# Substitutions in a minibinder against mouse 2610042L04Rik protein

The binder covers a long, mostly helical surface of the mouse 2610042L04Rik protein, rich in methionine, leucine and isoleucine, interspersed with polar side chains, and including a partly acidic loop. The binder has 73 residues and lays two helices against this surface. All structures and binding changes here are computational predictions, not experimental observations.

Target sequence: MTKQRSKINELEELKLYMRKISNDMEEMCGILNLYIYEDLNYRMNTEFNIIKSQHEKTMLDMNKMIQSIIGSMQYSKELIEDNYSYSIKEDHLLRECTQLNENVRILLNENRRLLVEQAGHKCPVGKKRGSLRRPARTSVSQVPRNNSVK

Starting binder: MKNSEKNKEKVKELEELIEEKIGKAIEVIELAVEAGEDPKDIPKPFLKALNKFKDRLAVFVEAVKEEKEEKKD

Each variant is made from, and compared with, the best design so far, called the parent.

1. N3Y+I22N+K24L renders the binder less potent in the prediction. Binder Asn3 hydrogen-bonds to target Asp39, and binder Lys24 to target Asn63; their replacements offer only packing. Binder Asn22 still touches target Ser22. The lost hydrogen bonds are a plausible cost, though the substitutions cannot be separated.

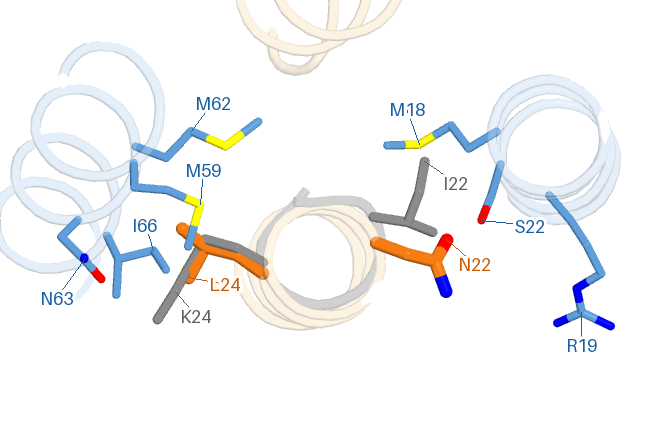
K24L and I22N near target Ser22, Met59, Asn63 and Ile66, with old side chains gray, new ones orange and target residues blue. Dashes in these pictures mark polar contacts in a single prediction; the discussion ignores those that don't recur across predictions.

2. Variant L17F+A25K+K68Y has sharply decreased predicted affinity. It cannot be placed reliably on the target, so its contacts are unknown. In the parent, binder Ala25 sits against target Met18 and Met62, and I suspect that a long, charged lysine fits poorly in that hydrophobic spot.

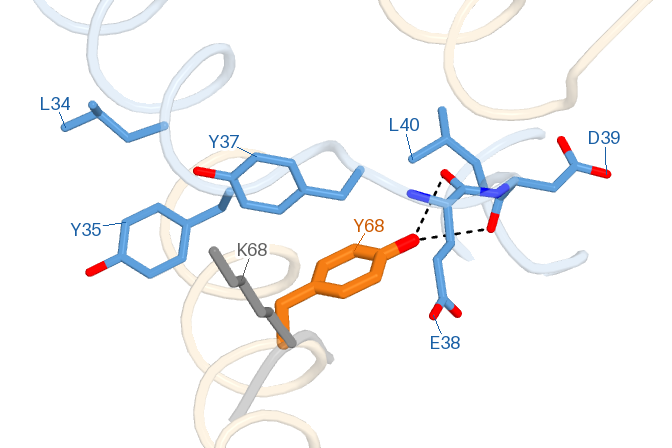
K68Y with target Tyr35, Tyr37 and their neighbours.

3. E34D+A58G+A63S is likely neutral for binding. Shortening binder Glu34 gives up target Met73, while Gly58 and Ser63 on the binder's second helix only graze target Met28 and Met44, where the alanines rested. These small contacts seem dispensable, but the parent stays.

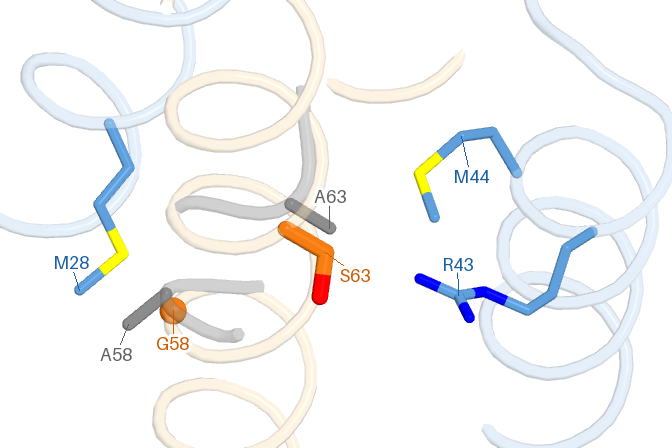
A63S and A58G with target Met28, Arg43 and Met44.

4. L47K roughly matches the parent in computed binding. On the binder's second helix, lysine keeps the leucine's contact with target Tyr17 but loses Met18. Its aliphatic stem may be an adequate stand-in. The substitution is not kept.

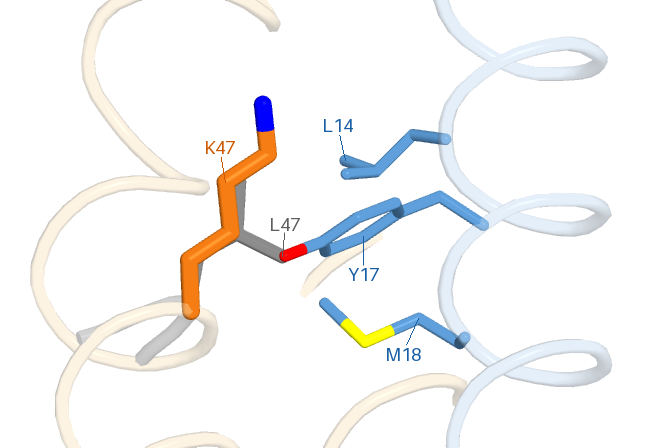
L47K with target Leu14, Tyr17 and Met18.

5. F53Q is predicted to make the binder more potent. Phe53, on the binder's second helix, lies against target Met25, Ile51 and His55. Glutamine instead hydrogen-bonds to target His55, Thr58 and the Gln54 backbone. The amide apparently satisfies polar groups that a phenyl ring cannot, outweighing the lost hydrophobic contact. This variant becomes the parent.

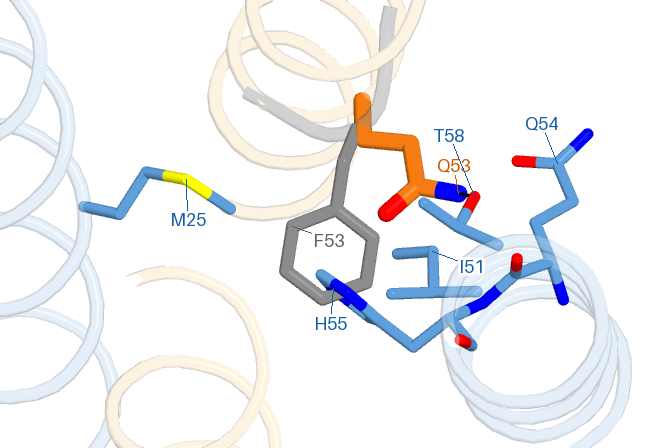
F53Q with target Met25, Ile51, Gln54, His55 and Thr58.

6. Variant V64A has a modelled affinity about level with the parent's. Binder Val64 rests on target Leu32 and Tyr35, which alanine scarcely reaches. The valine's extra methyl groups seem to contribute little, and the parent is unchanged.

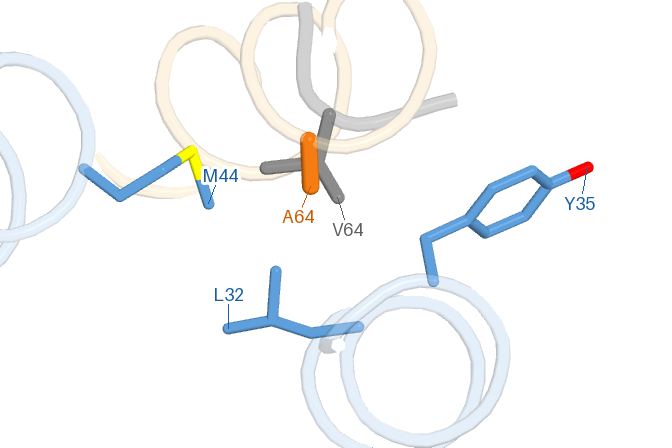
V64A with target Leu32, Tyr35 and Met44.

7. K21S+A63L+V64A is expected to benefit binding. Binder Ser21 keeps the lysine's hydrogen bond to target His55 while shedding its packing on Thr58, Met59 and Met62. Binder Leu63 reaches target Arg43 and Glu47, and binder Ala64 now touches target Ile36. Since V64A alone is neutral, the gain probably involves one or both of the others. All three are carried forward.

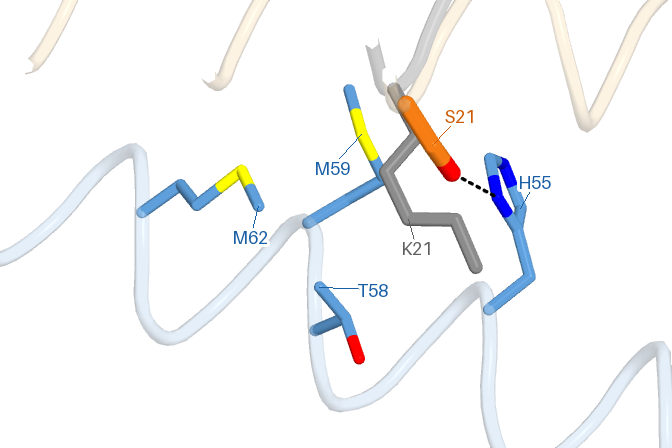
K21S with target His55, Thr58, Met59 and Met62.

8. K24R stands about even with the parent in predicted binding and is not adopted. Arginine reproduces the lysine's packing on target Met59, Met62 and Ile66 and its hydrogen bond to Asn63. Both offer an aliphatic stem ending in a donor, which may be what this site needs.

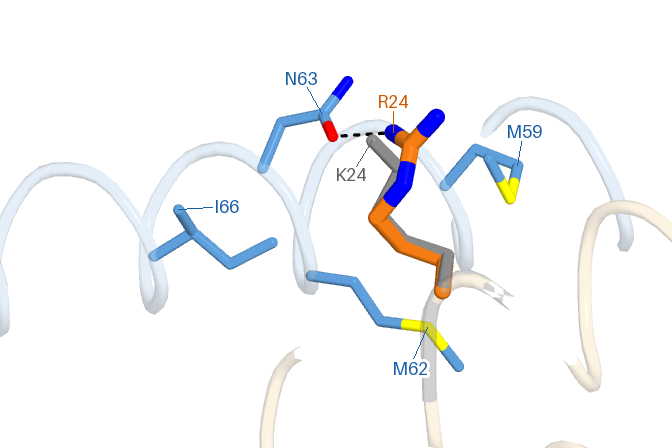
K24R with target Met59, Met62, Asn63 and Ile66.

9. R56M leaves the binder less potent in the model. Methionine preserves packing on target Ile50 and Ile51 and adds Gln54, but cannot form binder Arg56's salt bridge to target Glu47. The charge pair appears to be worth more than the added contact, so arginine stays.

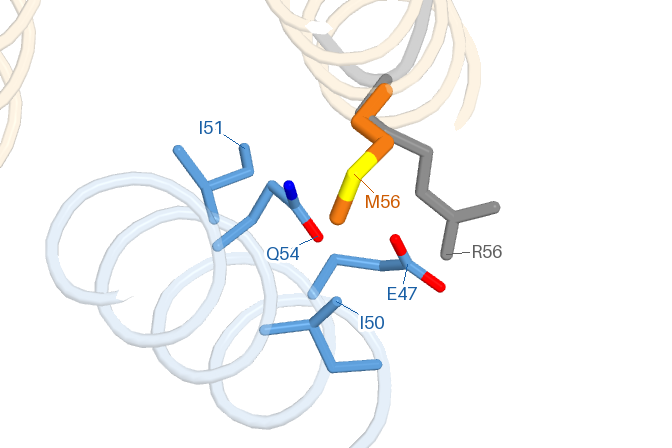
R56M with target Glu47, Ile50, Ile51 and Gln54.

10. Variant I18V+F60S+E66I shows decreased computed affinity. Binder Phe60 nestles among target Leu32, Ile36, Leu40, Met44, Phe48 and Ile51, a cluster that serine hardly touches. Binder Val18 retains target Met25, and binder Ile66 finds no lasting partner. Emptying the hydrophobic pocket is the likeliest cause, although F60S is not tested alone.

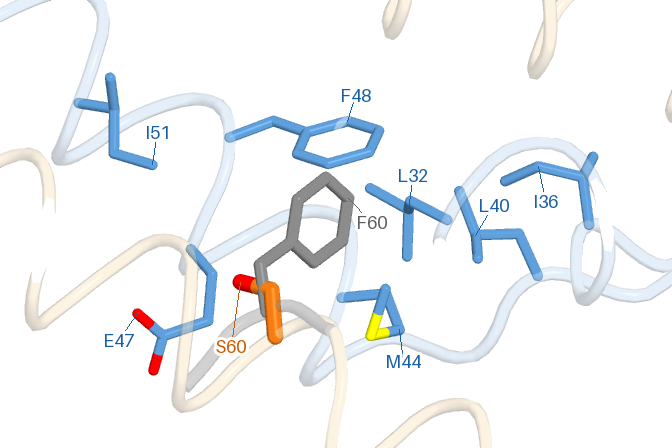
F60S with target Leu32, Ile36, Leu40, Met44, Phe48 and Ile51.

11. I22L+L31S+A64R is predicted to be strongly detrimental. Binder Leu31 spans target Ile66, Ile69, Ile70 and Met73, whereas serine keeps only Ile69. Binder Leu22 adds target Met18 and Arg19, and binder Arg64 hydrogen-bonds to the backbone of target Tyr35. Lost packing at position 31 could be responsible, as could a bulky charge beside target Met44.

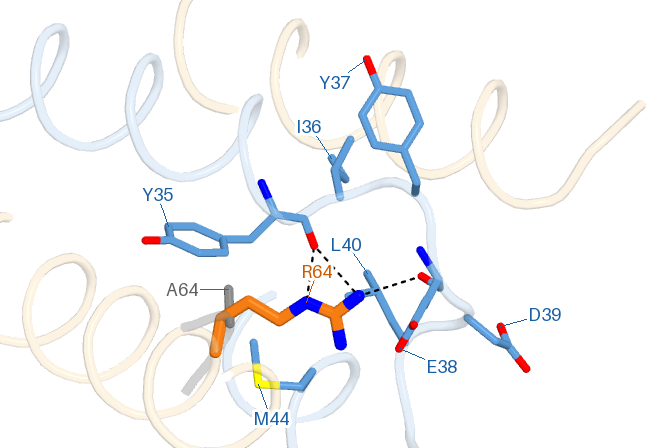
A64R with target Tyr35, Ile36 and Met44.

12. The set N7S+L50T+R56K matches the parent in modelled binding and is not retained. Binder Ser7 trades a hydrogen bond to the target's Glu38 backbone for bonds to Asp39 and the Leu40 backbone, while binder Thr50 largely withdraws from target Ile21. Binder Lys56 preserves the salt bridge to target Glu47, consistent with positive charge being what matters there.

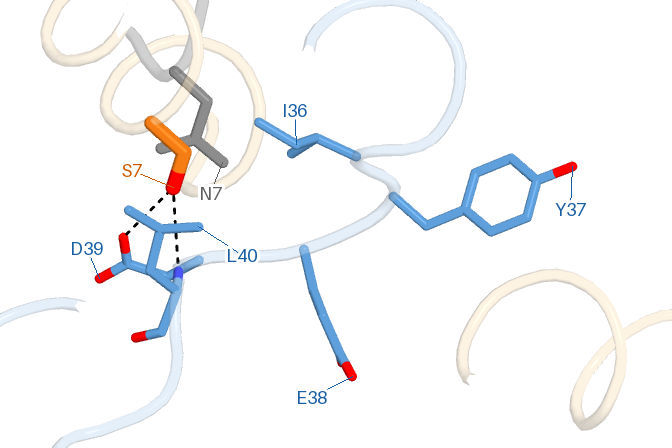
N7S with the target loop from Ile36 to Leu40.

13. N7G+L17Y+K68Y renders the binder more potent, as predicted. Binder Gly7 gives up the asparagine's hydrogen bond, while binder Asn3 now pairs backbone to backbone with target Asp39, which binder Lys6 also touches. The tyrosines keep their predecessors' target partners: Lys52 and His55 for position 17, Tyr35 and Tyr37 for position 68. Glycine may let the helix settle against the loop, and the rings may offer broader packing, but no single substitution can be credited. This is the new parent.

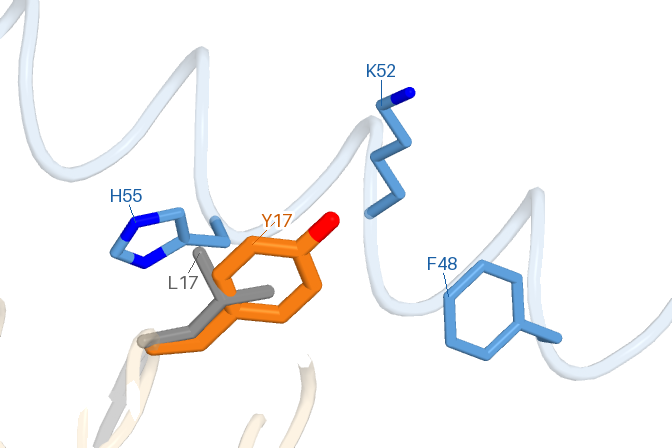
L17Y with target Phe48, Lys52 and His55.

14. Variant E15K+I29M+K65Y has essentially the parent's predicted affinity and is set aside. Each new side chain inherits the same target partners: Cys29 for binder Lys15, Leu11, Leu14 and Met18 for binder Met29, and Tyr35 for binder Tyr65. These sites look tolerant, unless opposing effects cancel.

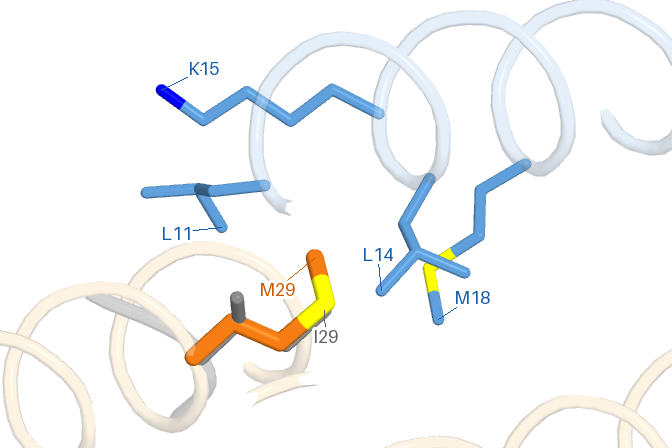
I29M with target Leu11, Leu14, Lys15 and Met18.

15. M1L is expected to be neutral for binding. Neither side chain makes a persistent target contact from the binder's N-terminus, which fits the result. The parent keeps its methionine.

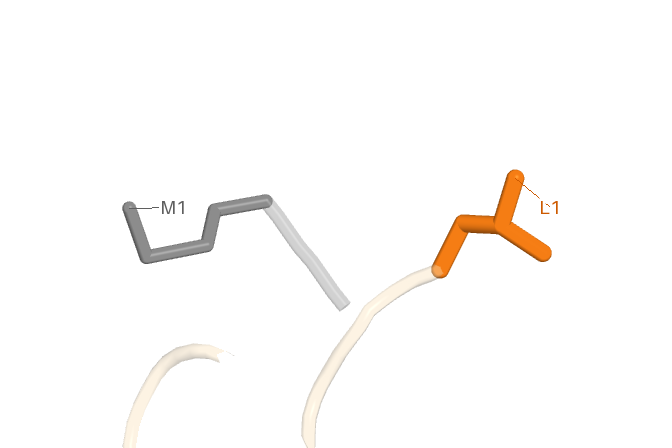
M1L, with the old binder laid onto the new pose and no target residue close enough to draw.

16. The set Y17Q+L31Y+F46L performs about like the parent in computed binding and is not taken up. Binder Gln17 keeps target His55 but loses Lys52, which now forms a salt bridge with binder Glu13. Binder Tyr31 adds target Ile70 to Ile66 and Ile69, and binder Leu46 holds the phenylalanine's contacts with target Met18, Met62 and Met65. Largely preserved hydrophobic coverage may explain the tie.

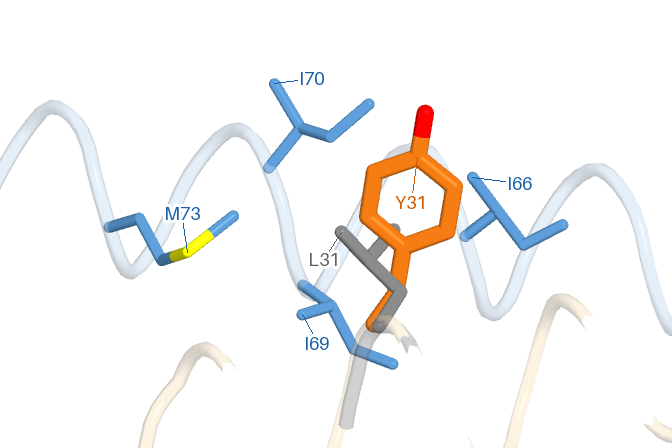
L31Y with target Ile66, Ile69, Ile70 and Met73.

The best design overall is variant 13, which carries N7G+L17Y+K21S+F53Q+A63L+V64A+K68Y and is predicted to bind far better than the starting binder.

Final binder: MKNSEKGKEKVKELEEYIEESIGKAIEVIELAVEAGEDPKDIPKPFLKALNKQKDRLAVFVELAKEEYEEKKD

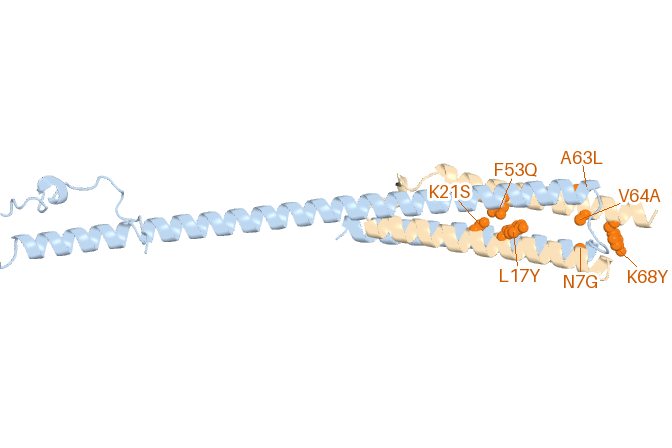
The whole final complex, with the target pale blue, the binder pale orange and side chains that differ from the start as orange spheres.

The predictions favor a binder that covers this target's hydrophobic patches along both helices. That means a large nonpolar side chain at binder position 60, in the pocket around target Leu32, Met44 and Phe48, and a substantial one, leucine or tyrosine, at binder position 31, against target Ile66 and Ile69. Binder Val28, Ile29, Phe46, Leu57 and Val61 cover the methionine-rich surface between.

They also favor specific polar partners: a positive charge at binder position 56 for target Glu47, and lysine or arginine at binder position 24 for target Asn63. Glutamine is preferred to phenylalanine at binder position 53, the only gain traced to a single substitution, although its hydrogen bonds are not evident in the final complex. Small residues at binder positions 7 and 21, leucine at 63 and tyrosines at 17 and 68 are supported only in combination.

The clearest thing to avoid is removing the charge at binder position 56. The combined variants also argue, less directly, against serine at 31 or 60, a long charged residue at 25 or 64, and loss of the hydrogen-bond donor at 24.